Target, an AraC family transcriptional regulator: MPGSLAPHHLQQALELLLDNRDTPMAIIEIALACNLTRSHFSRAFKLSTGLSPLAWRLKARLEKAKKLLATSLSLTEVGLEAGFCDQSHFTKTFTRLAGMTPKAWRAEQVNGSSQSPY

Starting minibinder: MSIEEQIREEATRAYREFRRENADGGPVSVFDFFSFFEDEADSNELEPLFADDRLVEQILVDVFDYFN

This is the structural model for those sequences.
Amino acid sequence: MPGSLAPHHLQQALELLLDNRDTPMAIIEIALACNLTRSHFSRAFKLSTGLSPLAWRLKARLEKAKKLLATSLSLTEVGLEAGFCDQSHFTKTFTRLAGMTPKAWRAEQVNGSSQSPY
Amino acid sequence: MSIEEQIREEATRAYREFRRENADGGPVSVFDFFSFFEDEADSNELEPLFADDRLVEQILVDVFDYFN
Repeated sequence: MPGSLAPHHLQQALELLLDNRDTPMAIIEIALACNLTRSHFSRAFKLSTGLSPLAWRLKARLEKAKKLLATSLSLTEVGLEAGFCDQSHFTKTFTRLAGMTPKAWRAEQVNGSSQSPY
Repeated sequence: MSIEEQIREEATRAYREFRRENADGGPVSVFDFFSFFEDEADSNELEPLFADDRLVEQILVDVFDYFN
């Protein structure tokens, strides 16, 4: 489609954006992999996903953190494993985006979502 | 001026413009700010500031939080 990423480039971009903790690719590197300038890639990515590349990556890190909070990892480990630079940044960002602290989120999962047998 | 300080200065400028464009008082999200900043940075040829995407992410969240 004009302006959006081809499906195979979109799949490739999403895979590259999902955190490879040791060496996450910069957006410009992902754009180059699609044979696009950063500018063109960012626009096409936003048309395809509704979010700019950095916004999408942040959202993906949040979702990964939510999954990791269901495990026994410490809050420090959750933040680092989800790709945040330190626990302070993780806690601030998560609280802003999820509306509660990571600690509260973890506690809510134990008691929270419907446990109704119905 | 350090790279971090340059990113923070540009992010602050972008946030003020973002709010002017959203001055009608509707709720705004950090994701909308990120998308706005990336568009503004592209238009202003700020590509060198994106060398460390984690630093950019941290600063954008910090700027959003400072104003909110």

All structures here are computed, and every change in binding is a prediction rather than a measurement.

## Design 1

Glu38Met + Glu57Asp in the starting binder is predicted to diminish binding sharply. The model cannot place the mutant on the target with confidence. In the parent, Glu38 in helix 2 hydrogen-bonds to target Ser52 and the backbone of target Leu54 and Ala55, while Glu57 in helix 4 forms a salt bridge with target Arg61. Methionine cannot replace those hydrogen bonds and aspartate has less reach, but their effects cannot be separated here.

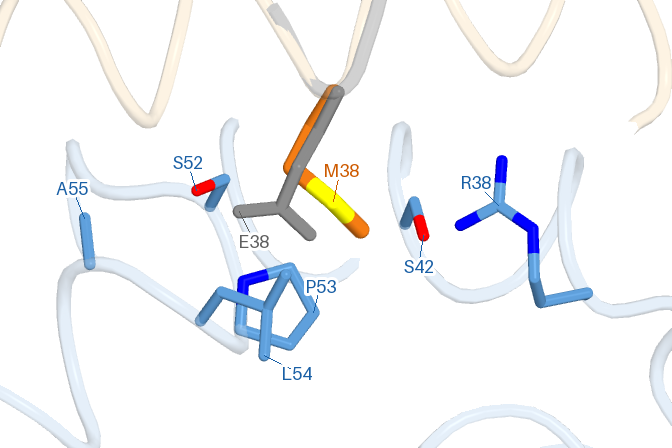
Glu38Met near target Ser52, Leu54 and Ala55, with the old side chain gray, the new one orange and target residues blue. Dashes in these pictures mark polar contacts in a single prediction; a bond that most other predictions lack is treated as absent in the text.

## Design 2

The predicted effect of Glu38Met + Asp39Phe is negative. Binder Met38 still lies against target Ser52 and Leu54, without the hydrogen bonds. Next door, the salt bridge from binder Asp39 to target Lys46 gives way to phenylalanine packing on target Ser42, Arg43 and Lys46. An aromatic ring may be a poor substitute for an acid on this basic patch.

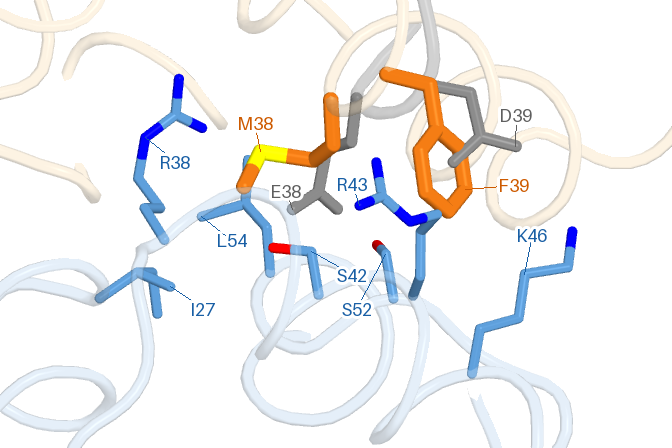
Glu38Met + Asp39Phe with target Ser42, Arg43, Lys46, Ser52 and Leu54.

## Design 3

With Glu38Arg + Val61Ala, the binder is far less likely to bind, by the model. No reliable arrangement of the complex emerges. Arginine reverses the charge at a position close to target Arg38, and alanine trims the helix 4 side chain that rested on target Thr93. Either could contribute.

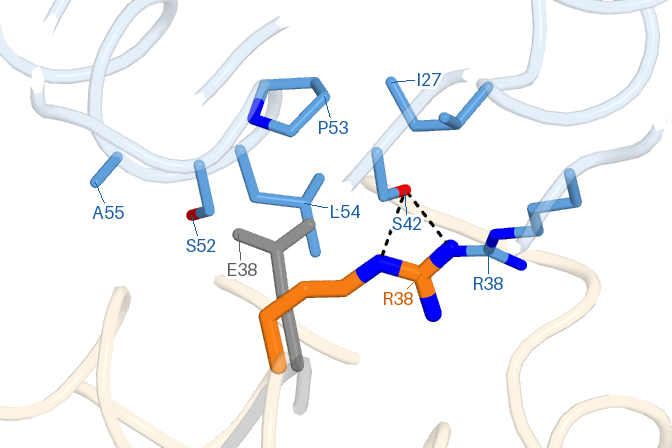
Glu38Arg near target Arg38, Ser52 and Leu54.

## Design 4

Glu47Gln is computed to be neutral, and the parent stays. This helix 3 residue trades packing on target Ile28 for a hydrogen bond to target Ser39, while binder Asp53 loses its salt bridge to target Arg57. The charge at binder position 47 appears dispensable.

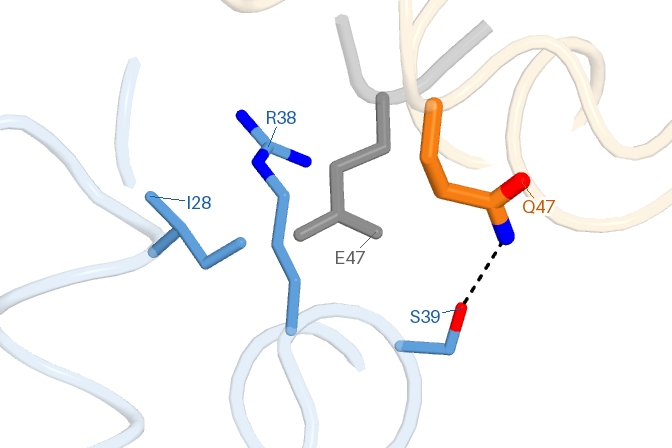
Glu47Gln with target Ile28, Arg38 and Ser39.

## Design 5

Asn68Glu leaves predicted binding essentially unchanged and is not kept. The binder's last residue only grazes target Arg96, and glutamate forms no lasting contact. An opposite charge nearby seems to offer little from a chain end that is probably mobile.

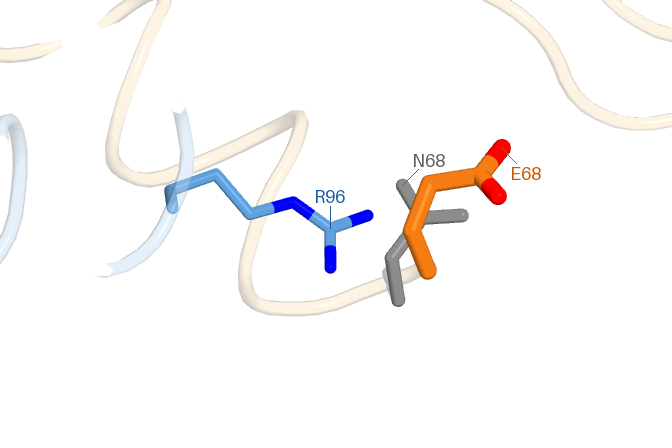
Asn68Glu near target Arg96.

## Design 6

Phe34Met is predicted to boost binding, and this design becomes the parent. Both side chains reach from helix 2 to target Leu54, Ala55 and Leu58. Elsewhere, binder Asp53 gains packing on target Ile27, although salt bridges to target Arg57 and Lys92 disappear. Flexible methionine may fit this aliphatic surface better than a rigid ring, but the contacts alone do not explain the gain.

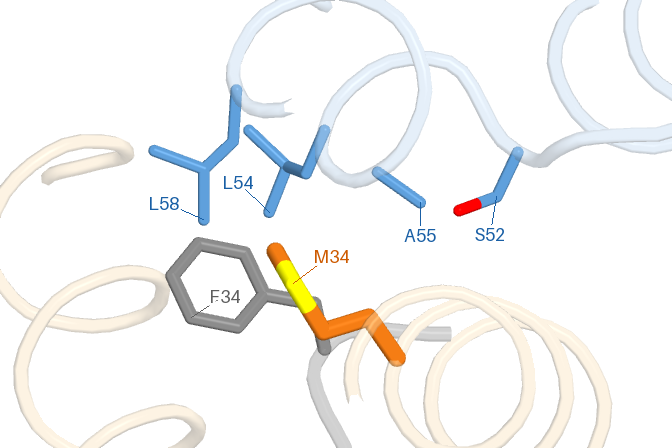
Phe34Met with target Leu54, Ala55 and Leu58.

## Design 7

Phe31Leu + Phe50Trp has no appreciable predicted effect, so neither mutation is retained. In helix 2, Leu31 keeps the contacts with target Ala55, Leu58 and Lys59, and exchanges target Leu62 for Leu51 and Leu97. In helix 3, Trp50 rests on target Arg38 as phenylalanine did. Both mutations may be neutral, or they may offset each other.

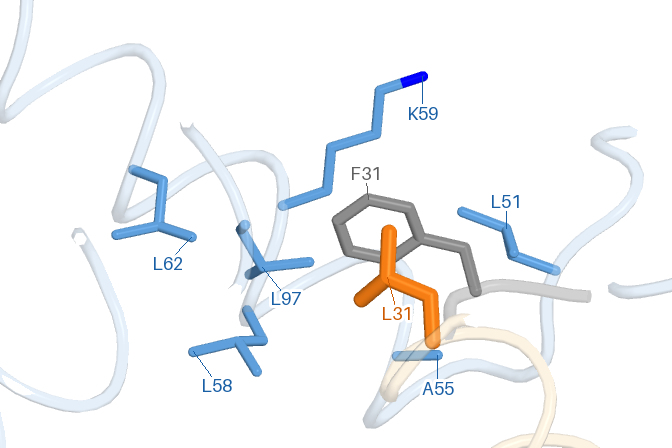
Phe31Leu with target Leu51, Ala55, Leu58, Lys59, Leu62 and Leu97.

## Design 8

Glu38Met alone is about as likely to bind as the parent, by the model, and is not carried forward. The binder gives up this residue's hydrogen bonds and its salt bridge to target Arg38, leaving only packing on target Ser52. Binder Asp53 regains target Arg57, which may compensate. The tolerance suggests that the partner mutations mattered in designs 1 and 2, although those lacked Met34.

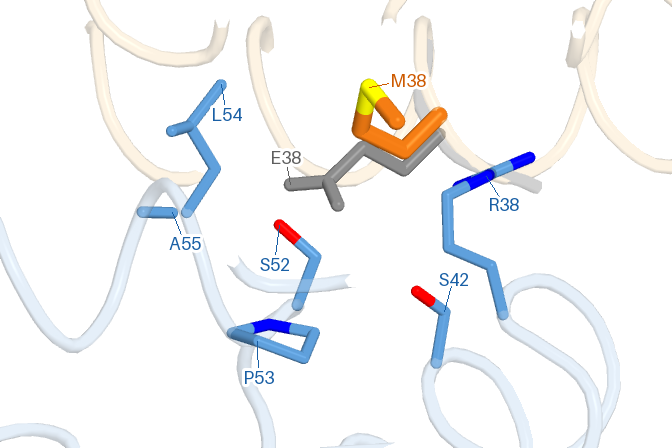
Glu38Met with target Arg38, Ser52 and Leu54.

## Design 9

The predicted effect of Phe50Ala is negligible, and the parent stands. Removing the ring ends its packing on target Arg38. Binder Glu38 and Asp39 also lose salt bridges, while binder Asp42 gains a hydrogen bond to target Ser42. The ring appears to contribute little in this background.

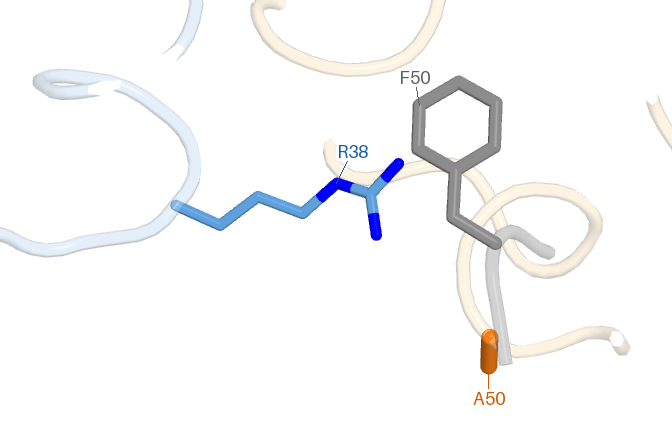
Phe50Ala beside target Arg38.

## Design 10

Glu47Lys + Glu57Val is computed to be unfavorable. Binder position 47 goes from brushing target Arg38 and Ser39 to having no persistent contact. Binder Val57 packs on target Leu54 and Leu58 but cannot keep the salt bridge to target Arg61. The lost pairing is a plausible cause, as is the added positive charge near a basic surface.

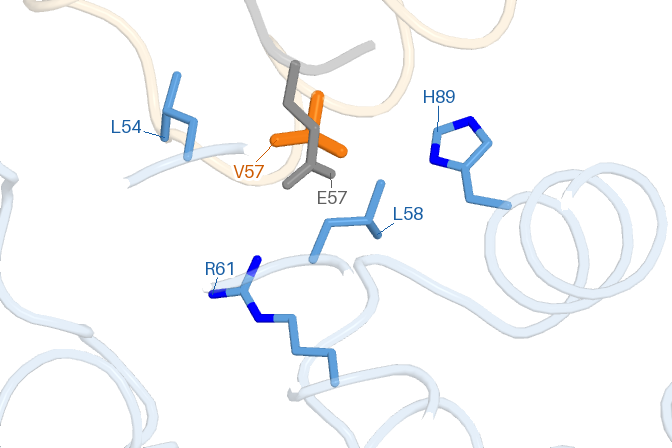
Glu57Val with target Leu54, Leu58 and Arg61.

## Design 11

Phe31Leu + Arg54Glu makes the binder more likely to bind, by the model, and both mutations pass into the new parent. Binder Leu31 again reaches target Leu97 in place of Leu62. In helix 4, Arg54 merely touched target Cys85, whereas Glu54 forms salt bridges with target Arg57 and Arg61. Binder Glu57 also gains a hydrogen bond to target His89. The charge reversal suits this arginine-rich patch, but neither mutation is tested alone.

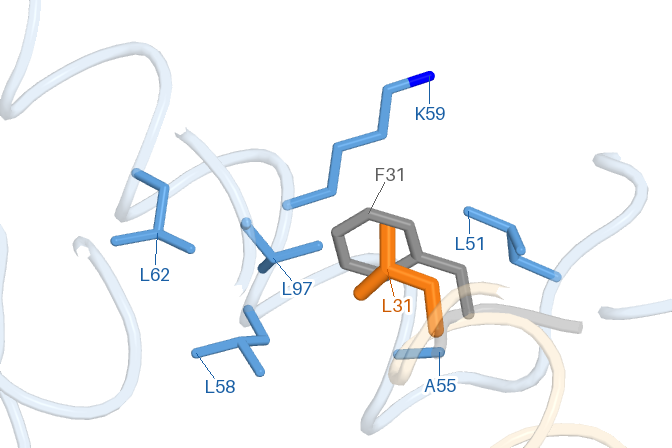
Phe31Leu with target Ala55, Leu58, Lys59, Leu62 and Leu97.

## Design 12

For Glu38Ser, predicted binding holds level, and the mutation is dropped. The short serine only skims target Ser42 and Ser52, forfeiting glutamate's salt bridge and hydrogen bonds, while binder Asp42 picks up a hydrogen bond to target Ser39. As in design 8, a well-connected residue proves replaceable in the model.

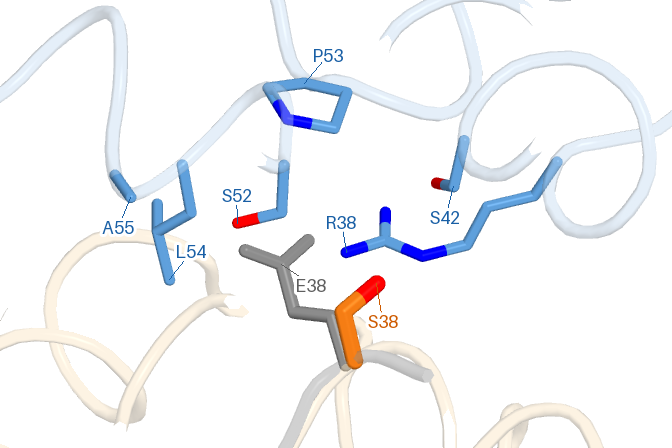
Glu38Ser with target Arg38, Ser42 and Ser52.

## Design 13

Glu38Lys + Glu57Asp has a strongly negative predicted effect. The binder's position on the target becomes uncertain, so no new contacts can be assigned. Lysine may be repelled by target Arg38, the former partner of binder Glu38, and aspartate shortens the side chain that engaged target Arg61 and His89.

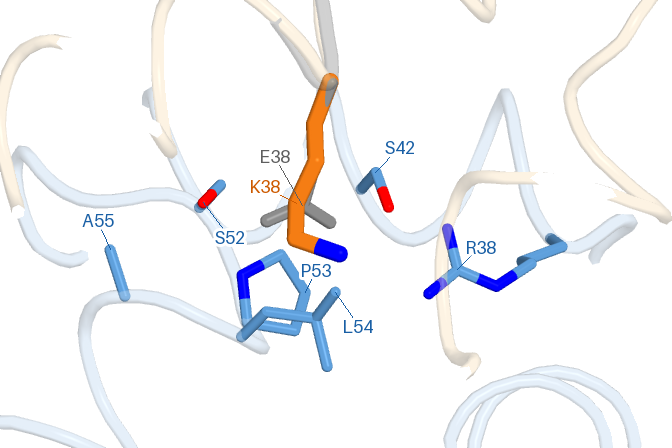
Glu38Lys, laid onto the parent's pose, near target Arg38 and Ser52.

## Design 14

Glu38Pro + Glu57Asp is predicted to diminish binding. Binder Pro38 retains only packing on target Ser52 and may distort helix 2. Binder Asp57 still hydrogen-bonds to target His89 and now touches target Leu54, but loses target Leu58 and the salt bridge to Arg61. Every design containing Asp57 fares poorly, which suggests that glutamate's length matters, though position 38 always changes too.

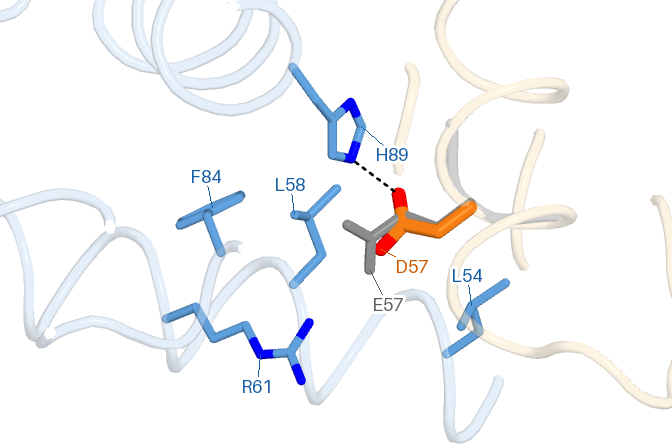
Glu57Asp with target Leu54, Leu58, Arg61 and His89.

## Design 15

A binder carrying Leu31Phe + Phe50Glu is less likely to bind, by the model. The restored ring at position 31 touches target Leu51 instead of Leu97, and neighboring binder Val30 loses target Arg96. Binder Glu50 gives up packing on target Arg38 and Leu54 without forming a salt bridge. Since alanine was tolerated there earlier, loss of the ring at position 50 may not be the whole explanation.

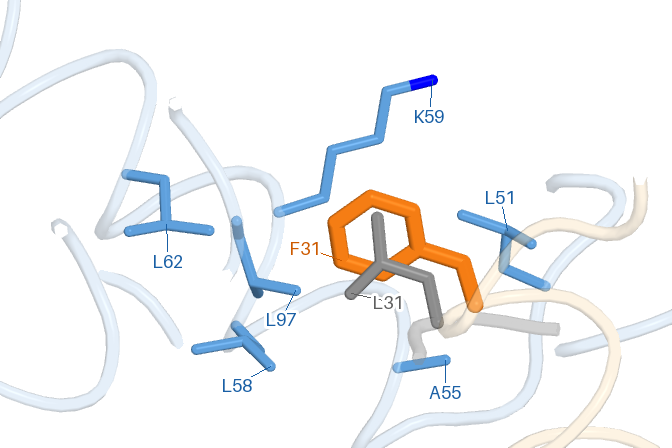
Leu31Phe with target Leu51, Ala55, Leu58 and Leu97.

## Design 16

Phe50Met + Val61Tyr is computed to be highly unfavorable. Binder Met50 keeps target Arg38 but loses target Leu54. Binder Val61 sat among target His89, Lys92 and Thr93, whereas tyrosine lies against target Leu58 and His89. Binder Glu57 loses its hold on target His89, and binder Glu54 its salt bridge to target Arg57. The bulky ring may crowd helix 4, although its effect is not isolated.

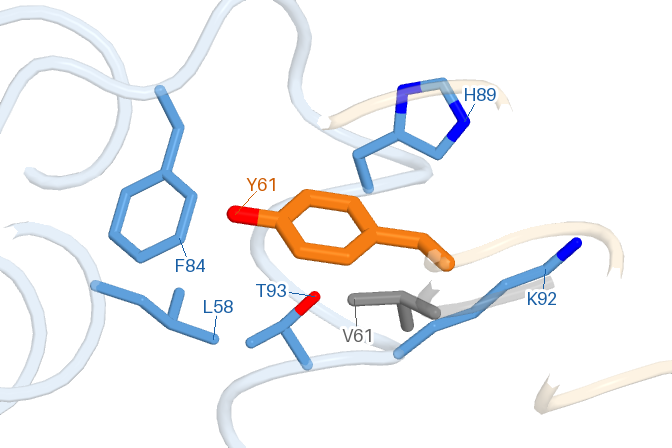
Val61Tyr with target Leu58, His89, Lys92 and Thr93.

## Design 17

The predicted effect of Asp42Leu + Asp65Asn is positive, and the pair is carried into a new parent. In helix 2, Leu42 keeps the contact with target Ser39 and adds packing on target Arg38, plausibly along its aliphatic stem. In helix 4, Asn65 hydrogen-bonds to target Arg96 in place of a salt bridge. Binder Glu47 also gains a hydrogen bond to the backbone of target Ser39. Whichever mutation is responsible, a basic surface apparently does not need an acid at every facing position.

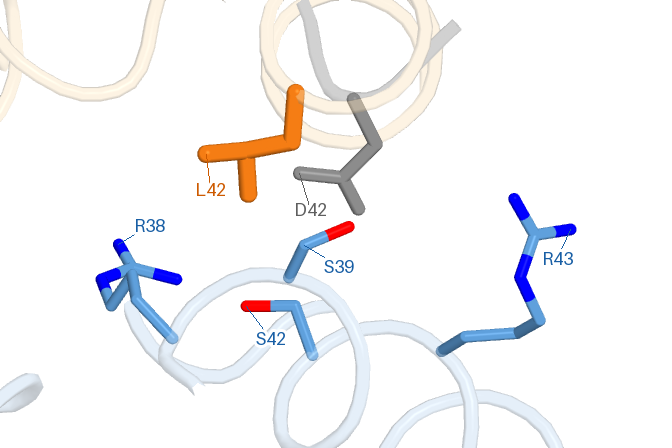
Asp42Leu with target Arg38, Ser39, Ser42 and Arg43.

## Design 18

By the model, Leu31Phe + Ala41Val makes binding less likely. Binder Phe31 again trades target Leu97 for Leu51, binder Val30 loses target Arg96, and binder Val61 loses target His89 and Thr93. Position 41 in helix 2 makes no stable target contact with either residue. The resemblance to design 15 points toward Phe31, though valine's low helix propensity could also count.

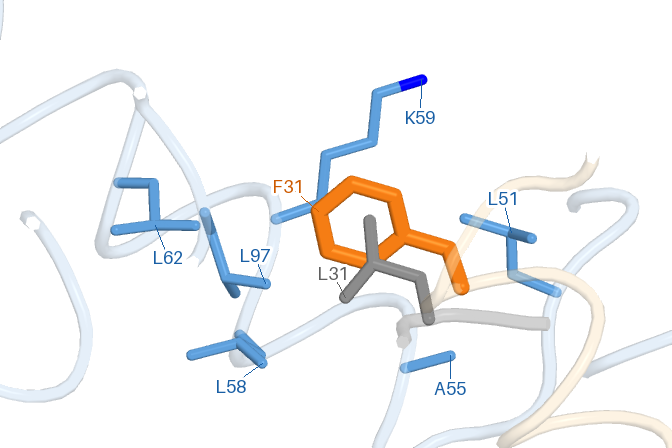
Leu31Phe with target Leu51, Leu58, Lys59 and Leu97.

## Design 19

Asp39Pro + Asp62Glu is computed to be unfavorable, so the parent is retained. Binder Pro39 only packs on target Arg43, where aspartate formed a salt bridge, and binder Ser35 loses a hydrogen bond to target Ser52. In helix 4, Glu62 preserves the salt bridge to target Lys92. Proline, which removes a charge and can kink a helix, seems the likelier cause.

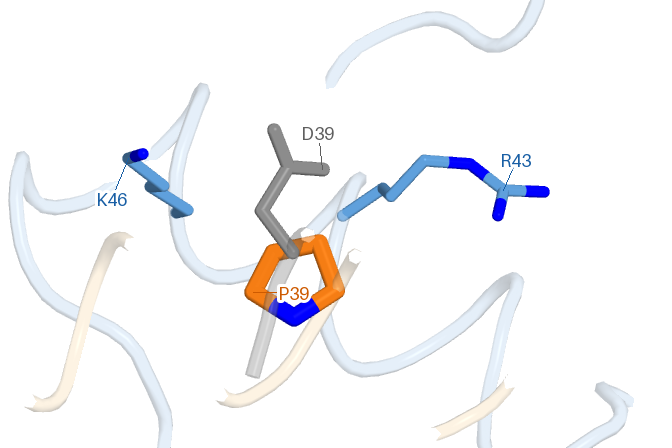
Asp39Pro with target Arg43 and Lys46.

## What the predictions favor

The best binder is design 17, which carries Phe31Leu + Phe34Met + Asp42Leu + Arg54Glu + Asp65Asn. It is far more likely to bind than the starting design, by the model, and its interface is predicted with confidence.

Final sequence: MSIEEQIREEATRAYREFRRENADGGPVSVLDFMSFFEDEALSNELEPLFADDELVEQILVDVFNYFN

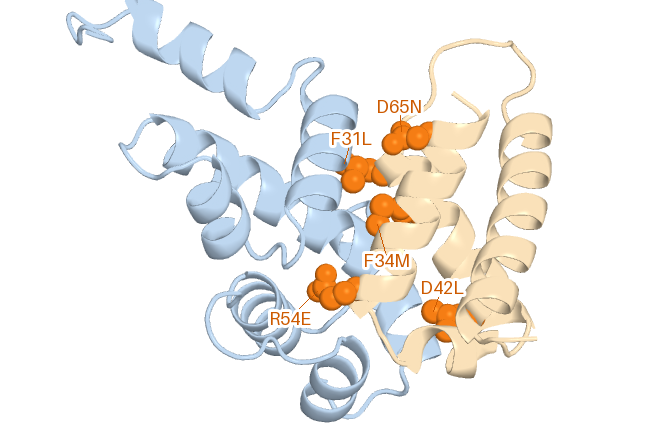
The final complex, with the target pale blue, the binder pale orange and side chains that differ from the start as orange spheres.

The predictions favor nonaromatic, hydrophobic side chains on helix 2. Binder Val30, Leu31 and Met34 together cover target Leu54, Ala55, Leu58 and Leu97, and Leu42 rests on target Arg38 and Ser39. Only Met34 is shown to help on its own. Binder Ser35 adds hydrogen bonding to target Ser52.

Around this core, the model favors acids that reach the target's basic residues: binder Asp39 to target Arg43, Asp53 to Arg57, Glu54 and Glu57 to Arg61, and Asp62 to Lys92. Compact binder Val61 suits target His89 and Thr93, while neutral binder Asn65 suffices at target Arg96. Binder positions 38, 47, 50 and 68 each accept some substitutions with little predicted change.

The changes to avoid on the binder, all inferred from paired mutations, are positive charge at position 38, proline at 38 or 39, an aromatic ring at 31, 39 or 61, alanine at 61, and a shorter or uncharged side chain at 57.